# Interface mutations in a minibinder against a Hungatella ATPase

Target sequence (a Hungatella ATPase, possibly a single domain of it): MNCSALYFLYWPYYMENIVYMELLRRGYQVTVGKSGEREVDFIGARQKEKLYIQVFYLLASADTISRKFGVYDLIRDNYPKYVVSMDEFDFGRNGIKHKNIREFL

Starting binder sequence (75 residues): SFRELFDRAVEIAVEAYRKAPKEKREDIGNRGLEALIPAIVMDPEGLEELLRRPEKAIPSMRPAAARLREIARQQ

Folding the sequences together gives this model.
């Protein structure tokens, strides 16, 4: 198996791992979405704070944007909601913030 | 670049360890270094350089770094 064909699979996992560690560094308790369910990638909670984070490599299509932002339609609280990616363009919408991962970290 | 993001990730892992409650430090340190496994697959030549920083900043992370090197050999 040629490892270079797997690099595209590792970028999203790598970004998720970094975001997870950043939430731990900030003192959050982190709940991670499970495979096969449509849940938020990370929920960070501490004391009276909560935040939601979706992570993706590049928001290259309308379908991807719709999926990553649309998960929040089912979450009706007012806690901060993020989509974090490698994109430099600000895709923020409907009260959901977009962050380039370097800006988030 | 990939290296710049990795440099930040190492800083994050070290700070997460330093801020952790004493009873959770070893677990959080291990999780921090394990989070770097995909970066090692993507840049295997940089493994020793990439792991040197947490060992210098927090010597008690040496066992976790050694474990990560062993995992990388099994890839």
């Amino acid at each position: 198996m040629n490892c270079s064909a797997l690099y595209f699979l590792y970028w999203p996992y790598y970004m998720e791992n970094i975001v997870y560690m950043e939430l731990l560094r900030r003192g959050y308790q982190v709940t991670v979405g499970k495979s096969g369910e449509r849940e938020v990638d990370f929920i960070g909670a501490r004391q009276k704070e909560k935040l939601y984070i979706q992570v993706f490599y590049l928001l290259a299509s309308a379908d991807t944007i719709s999926r990553k932002f649309g998960v929040y339609d089912l979450i009706r609280d007012n806690y901060p909601k993020y989509v974090v990616s490698m994109d430099e363009f600000d895709f923020g919408r409907n009260g959901i913030k977009h962050k380039n991962i370097r800006e988030f970290l | 670049s990939f290296r710049e993001l990795f440099d930040r990730a190492v800083e994050i892992a070290v700070e997460a360890y330093r801020k952790a409650p004493k009873e959770k430090r070893e677990d959080i340190g291990n999780r921090g270094l394990e989070a770097l496994i995909p970066a090692i697959v993507m840049d295997p030549e940089g493994l020793e350089e990439l792991l040197r920083r947490p060992e210098k900043a927090i010597p008690s992370m040496r066992p976790a770094a050694a474990r990560l090197r062993e995992i990388a050999r099994q890839q």

The site was largely helical. It ran from an aromatic patch on the target (Tyr7, Tyr10, Trp11, Tyr13 and Tyr14), past the nonpolar Ile18 and Met21, to Glu22 and Arg25, with Leu105 alongside. The binder covered it with helices 1 and 2.

No assay was performed, and all structures and effects on binding were predicted by a model. A script chose the binder mutations, and each design was compared with the template, the best design up to that point.

## Helix 1 and the middle of the site

Design 1 combined A9L and I28Y, which in our computational screen were predicted to weaken binding. Binder Ala9, in helix 1, had rested against target Ile18, while Ile28, in helix 2, had only grazed target Met21. The variant could not be placed with confidence. Both side chains grew, so crowding was plausible, but neither mutation could be singled out.

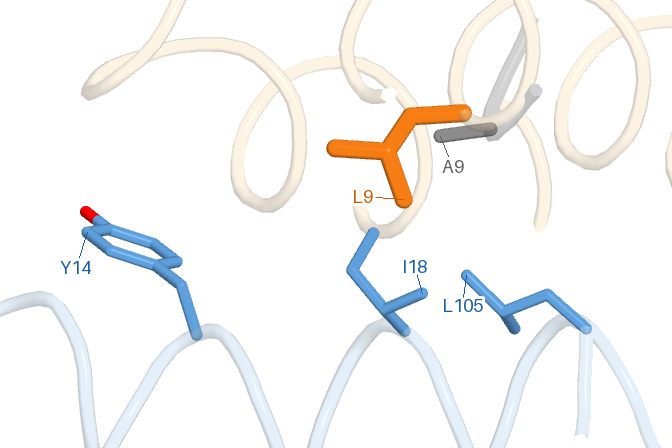
Binder mutation A9L, with the old side chain in gray, the new one in orange, and target Tyr14, Ile18 and Leu105 in blue. Each close-up shows one of several predicted models, with close polar atoms joined by dashes; the description keeps to bonds found in a majority of the models.

Design 2 carried R8L, which on this prediction made binding weaker. Binder Arg8 had lain against target Leu105 and hydrogen-bonded to its backbone, despite the nearby positive charge of target Arg25. No reliable pose emerged with leucine. Its side chain cannot donate a hydrogen bond, and that loss may have outweighed any relief from charge repulsion.

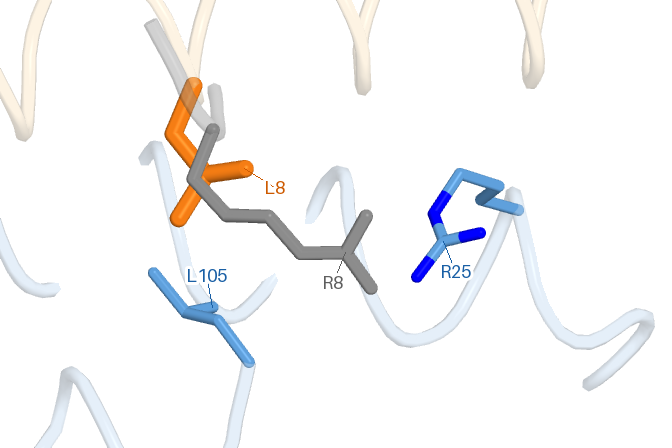
R8L beside target Arg25 and Leu105.

With E4K, A13R, A35M and P44A applied in design 3, predicted binding was greatly reduced. Binder Ala35 had sat against target Asn17 and binder Ala13 had brushed target Met21, whereas positions 4 and 44 had no stable contacts. The new binding mode was uncertain. Long side chains may not have fitted where the alanines had been, although the mutations were not tested separately.

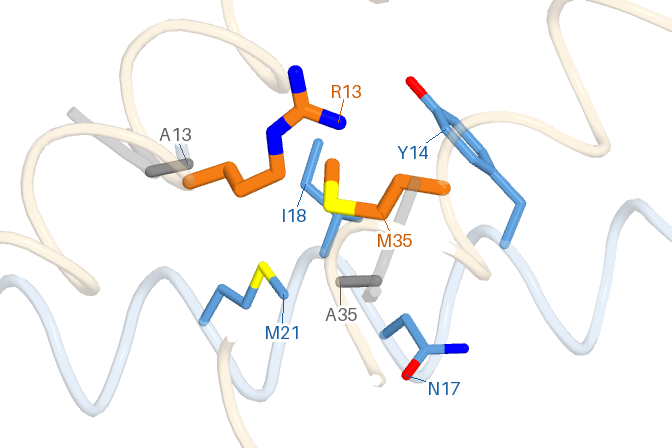
A35M and A13R with target Tyr14, Asn17, Ile18 and Met21.

In design 4, the computed affinity conferred by A9R trailed that of the template by a wide margin. Arginine replaced the methyl group facing target Ile18, and the model found no convincing arrangement of the complex. Burying a charge is costly, but the earlier loss in the design containing A9L suggested that size also mattered here.

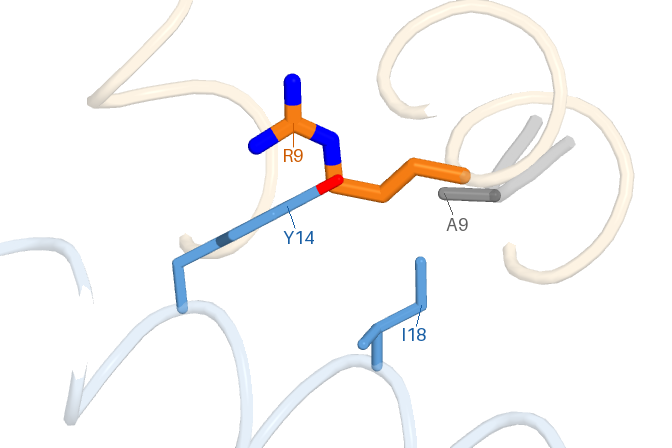
A9R next to target Tyr14 and Ile18.

Design 5 paired I12M with A39F and was predicted in our screen to weaken binding severely. Binder Ile12 had nestled among target Met21, Glu22, Arg25 and Leu105, while Ala39 in helix 2 had made no lasting contact. The variant's placement was unresolved. Flexible methionine may have filled the site less well than branched isoleucine, or the added ring may have disturbed the binder's own packing. The starting sequence remained the template.

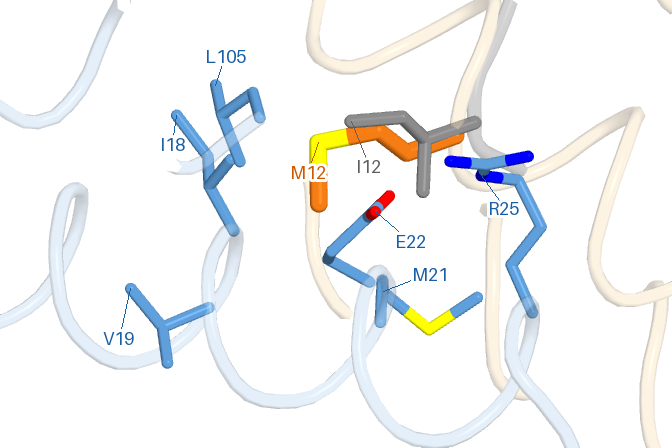
I12M laid onto the earlier pose, with target Ile18, Met21, Glu22, Arg25 and Leu105.

## The Trp11 and Arg25 ends of the site

Design 6 introduced F2E, F6W, L47F and A66E, which on this prediction made binding stronger. Binder Phe2 had contacted target Trp11, and binder Phe6 target Tyr14. Afterwards, Glu2 had no stable partner and Trp6 only skimmed target Trp11. Positions 47 and 66, in helices 3 and 4, made no steady target contact before or after.

Elsewhere, binder Ala16 shifted from target Arg25 to Met21, binder Ile28 settled against that same methionine, and binder Pro38 reached target Trp11. The gain may have come from this reseating, since the mutated residues' own contacts did not explain it. All four mutations were carried forward.

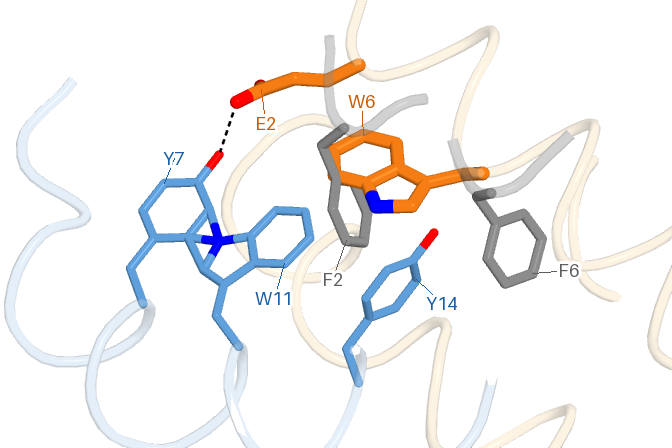
F2E and F6W with target Tyr7, Trp11 and Tyr14.

With R8Y and A35W applied in design 7, modelled binding was sharply reduced. Binder Arg8 had still been bonded to the backbone of target Leu105, and binder Ala35 had lightly touched target Tyr14 and Asn17. No dependable structure was obtained. Removing the arginine, forcing an indole ring into an alanine's space, or both could have been responsible.

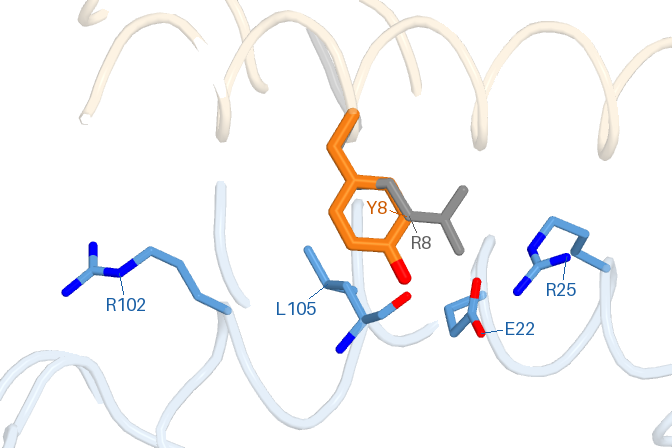
R8Y superimposed on the earlier pose, near target Glu22, Arg25, Arg102 and Leu105.

In design 8, the predicted affinity conferred by D27N fell below that of the template. Neither aspartate nor asparagine at this helix 2 position engaged the target consistently, and binder Glu2 gained a contact with target Tyr7. The mutation removed a negative charge, but the contacts did not account for the result.

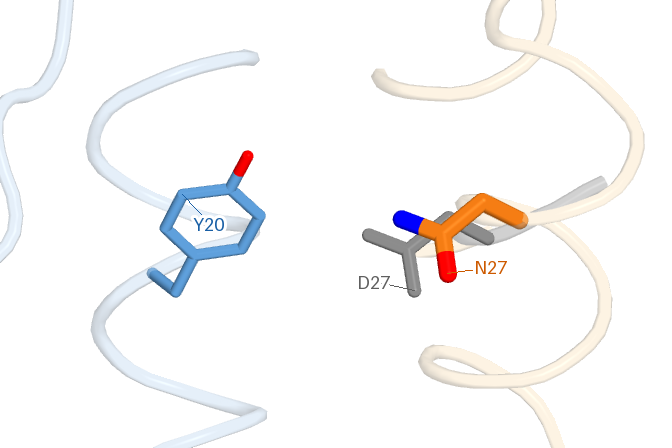
D27N with target Tyr20.

Design 9 carried A16I, which our screen predicted to weaken binding substantially. Binder Ala16 had lain against target Met21, and isoleucine touched both Met21 and Arg25. However, binder Lys19 lost its hydrogen bond to the target Arg25 backbone, and binder Ile28 and Val41 parted from target Met21 and Cys3, respectively. The bulkier, branched side chain apparently acted as a wedge, adding local contact at the expense of the wider fit.

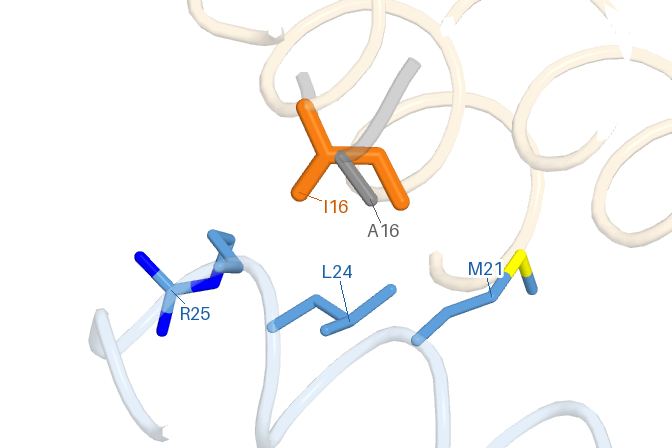
A16I beside target Met21, Leu24 and Arg25.

Design 10 introduced R8W, which on this prediction made binding much weaker. The binder no longer adopted a well-defined position. Like leucine and tyrosine, tryptophan lacks the flexible, hydrogen-bonding guanidinium arm of arginine, so the result supported a role for the bond to the backbone of target Leu105.

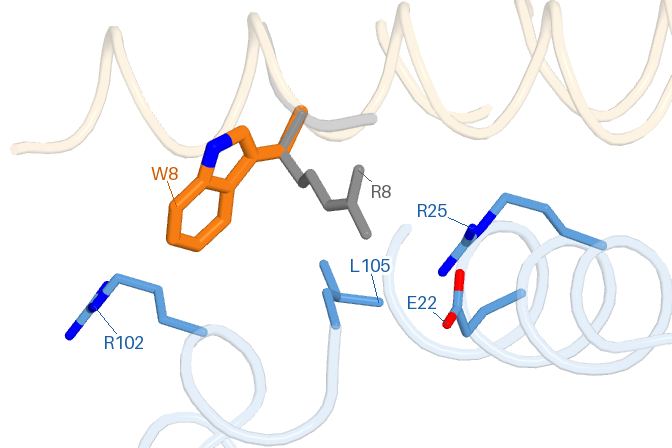
R8W laid onto the earlier pose, with target Glu22, Arg25, Arg102 and Leu105.

## Helix 2 and the adjoining face of helix 1

With E34Q and I37L applied in design 11, predicted binding was enhanced. Binder Glu34 had hydrogen-bonded to target Tyr13, whereas glutamine only brushed Tyr13 and Asn17. Binder Ile37 had lacked a stable contact, but leucine lay against target Tyr10 and Tyr13. Leucine branches farther from the backbone, which may have helped it reach these rings, although its effect was not isolated.

In helix 1, Leu5 gained a backbone hydrogen bond to target Tyr14 and a contact with target Arg102, and Trp6 also met target Tyr14. Binder Ala16 left target Met21, and binder Arg31 lost a hydrogen bond to target Asn17. This design became the template.

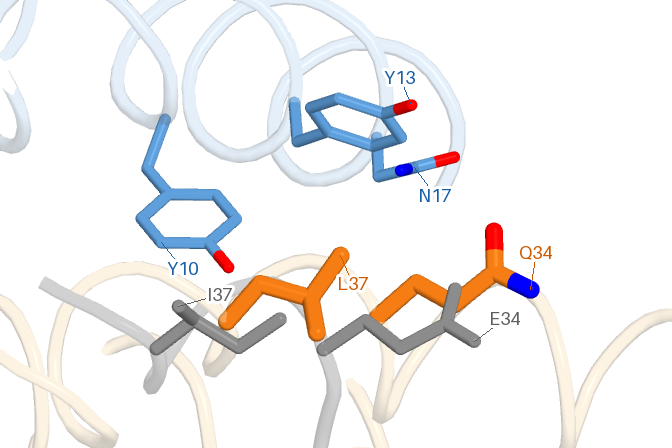
I37L and E34Q with target Tyr10, Tyr13 and Asn17.

In design 12, the computed affinity conferred by L5T, I28M, P38I and Q75T lagged far behind that of the template. Binder Leu5 had contacted target Trp11, Tyr14, Met86 and Arg102, and binder Ile28 target Met21 and Leu24. Binder Pro38 had sat against target Tyr10, Trp11 and Tyr14, while the binder's terminal Gln75 had hydrogen-bonded to that Tyr10. With every mutation affecting an interface residue and no trustworthy pose, the loss could not be apportioned.

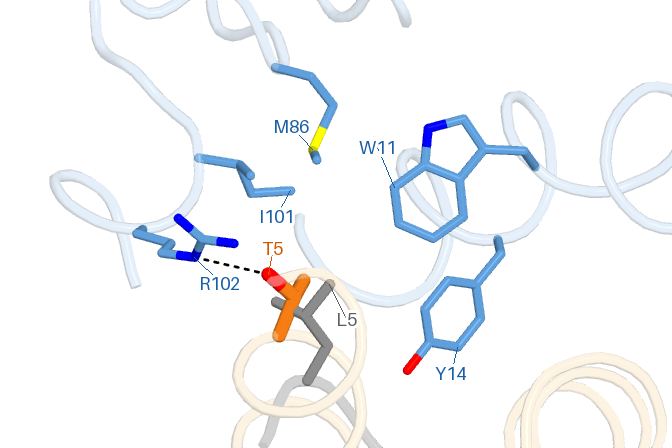
L5T among target Trp11, Tyr14, Met86, Ile101 and Arg102.

Design 13 combined I12L and E15W, which in our screen were predicted to weaken binding markedly. Leucine at binder position 12 kept the contacts with target Ile18, Met21, Glu22 and Arg25 but lost Leu105. Tryptophan lay on target Leu24 and Arg25, without the salt bridge that binder Glu15 had made to Arg25. Binder Arg8 and Lys19 also lost their hydrogen bonds to the target backbone. New contacts, from binder Ala9 to target Tyr14 and binder Arg31 to target Asn17, seemingly did not compensate.

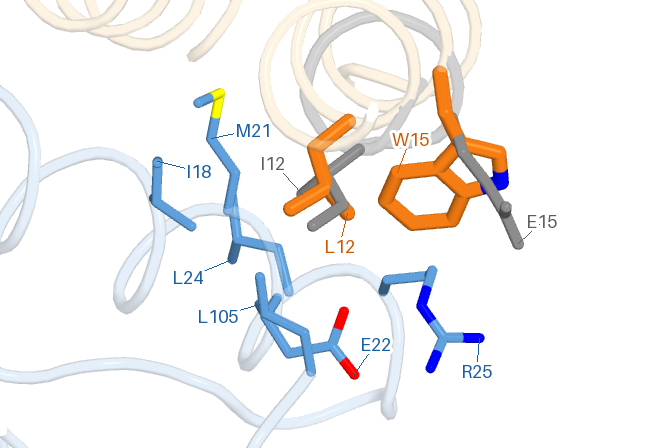
I12L and E15W with target Ile18, Met21, Glu22, Leu24, Arg25 and Leu105.

Design 14 carried R31F, which on this prediction made binding far weaker. Binder Arg31 had leaned on target Tyr20, and phenylalanine additionally reached Asn17 and Met21. Target Tyr14 gained a contact with binder Leu37 but lost those with binder Leu5 and Trp6, including the hydrogen bond. Extra packing under helix 2 may therefore have displaced the start of helix 1.

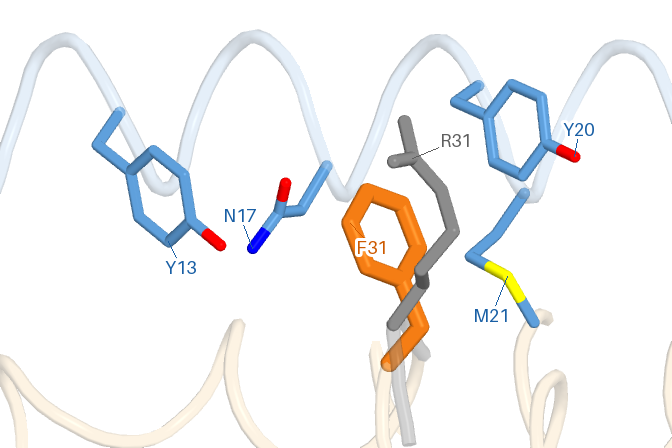
R31F near target Tyr13, Asn17, Tyr20 and Met21.

With R31L and P38F applied in design 15, modelled binding was greatly reduced. Leucine preserved the contact with target Tyr20. Binder Pro38 had met target Tyr10, Trp11 and Tyr14, whereas phenylalanine met Tyr7 and Trp11. Binder Leu5 lost its bond to target Tyr14 and its contact with Arg102, and binder Ile12 left target Ile18. Compact proline probably suited the aromatic patch better, although R31L may have contributed.

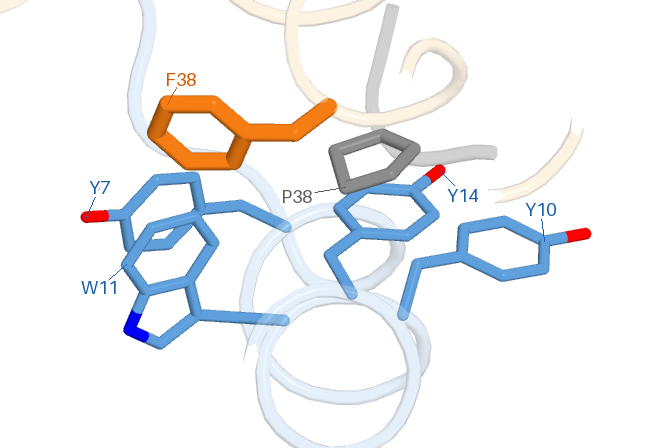
P38F with target Tyr7, Tyr10, Trp11 and Tyr14.

## The first turns of helix 1

In design 16, the predicted affinity conferred by W6F exceeded that of the template. The restored phenylalanine contacted target Trp11 and Tyr14, as tryptophan had, while binder Glu2 now reached target Trp11 and binder Ala9 target Tyr14. The smaller ring may have let helix 1 sit closer. This also suggested that F6W had not driven the gain in design 6, although the background had since changed. The reversion was carried forward.

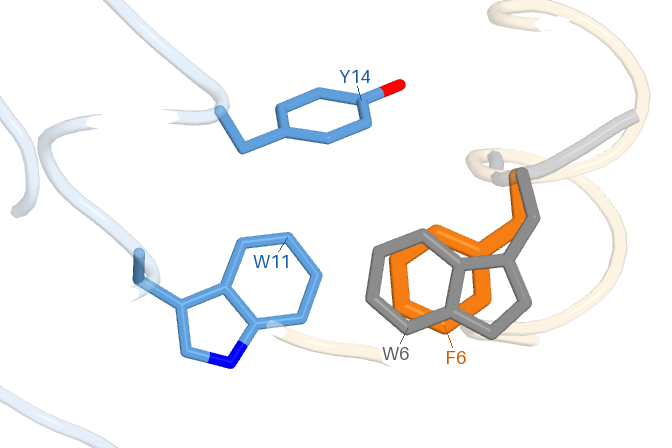
W6F beside target Trp11 and Tyr14.

Design 17 introduced L5M, which our screen predicted to leave binding essentially unchanged. Methionine reproduced the leucine's contacts with target Trp11, Tyr14, Met86 and Arg102, along with the backbone hydrogen bond to Tyr14. Only a backbone bond from binder Ser1 to target Arg102 was lost. This pocket appeared to accept either medium-sized nonpolar side chain, and the template kept Leu5.

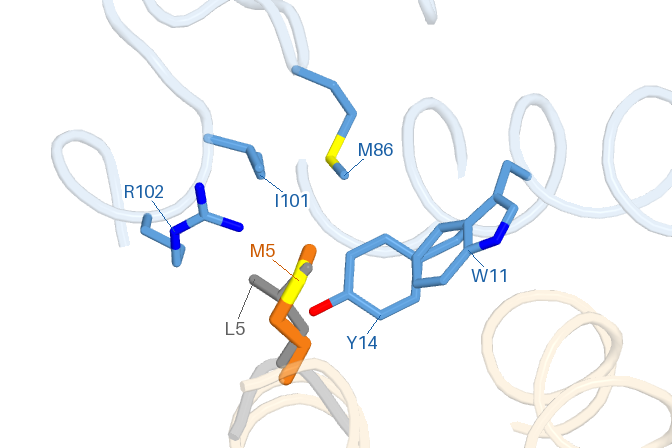
L5M among target Trp11, Tyr14, Met86, Ile101 and Arg102.

Design 18 combined E2Q, L5P, R8K and Q75I, which on this prediction made binding much weaker. The replaced residues had engaged, respectively, target Trp11, the pocket around Met86, Leu105 and Tyr10. The complex could not be modelled reliably. Proline may have distorted helix 1, lysine may not have matched arginine's hydrogen bonding, and isoleucine lacked glutamine's polar group, but these effects were inseparable.

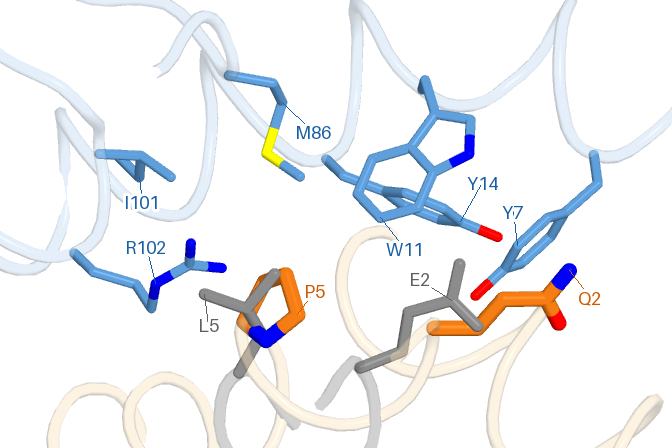
L5P and E2Q with target Tyr7, Trp11, Tyr14, Met86, Ile101 and Arg102.

With L5F, I12T, R31F and A35K applied in design 19, predicted binding was severely reduced. Binder Leu5 and Ile12 had supplied broad nonpolar contact, binder Arg31 had rested on target Tyr20, and binder Ala35 on target Tyr14 and Ile18. No clear binding mode remained. R31F had already been unfavorable alone, and a rigid ring at position 5, a small polar residue at 12 or a charge at 35 could have added to the loss.

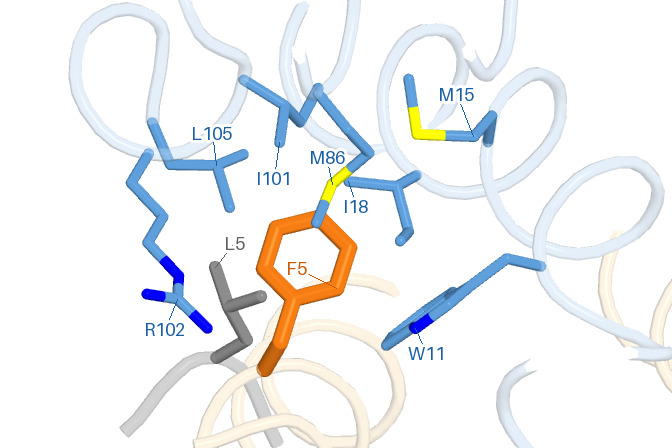
L5F with target Trp11, Met15, Ile18, Met86, Ile101, Arg102 and Leu105.

## The complete interface

Design 16 was the best overall, with a confidently modelled interface and predicted binding far stronger than that of the starting binder. It carried F2E, E34Q, I37L, L47F and A66E.

Final binder sequence: SERELFDRAVEIAVEAYRKAPKEKREDIGNRGLQALLPAIVMDPEGFEELLRRPEKAIPSMRPAAERLREIARQQ

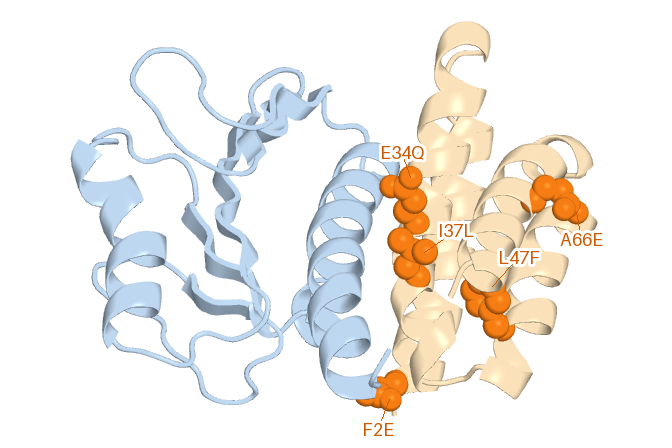
The whole final complex, with the target in pale blue, the binder in pale orange and the side chains that differ from the start as orange spheres.

The predictions favored a closely fitted nonpolar face over the target's aromatic patch. On the binder, this meant leucine or methionine at position 5, phenylalanine rather than tryptophan at 6, leucine at 37 (introduced together with Gln34) and proline at 38, supported by Ile40, Val41 and Met42. Binder Ile12 and Ile28 covered the region around target Met21, and alanine was preferred at binder positions 9, 16 and 35, although position 35 was only varied alongside others.

Around this face, the predictions favored retaining long polar side chains. Binder Arg8 bonded to the backbone of target Leu105, binder Glu15 and Lys19 engaged the side chain and backbone of target Arg25, binder Glu4 formed a salt bridge with target Arg102, and binder Arg31 lay against target Tyr20. Binder Asp27 was also preferred to asparagine, for reasons the contacts did not reveal.

The predictions argued against enlarging the interface alanines, placing aromatic residues at binder positions 8 or 31, or replacing several established contact residues at once. Added local packing, as with A16I and R31F, lowered predicted binding when it came with the loss of hydrogen bonds and packing elsewhere.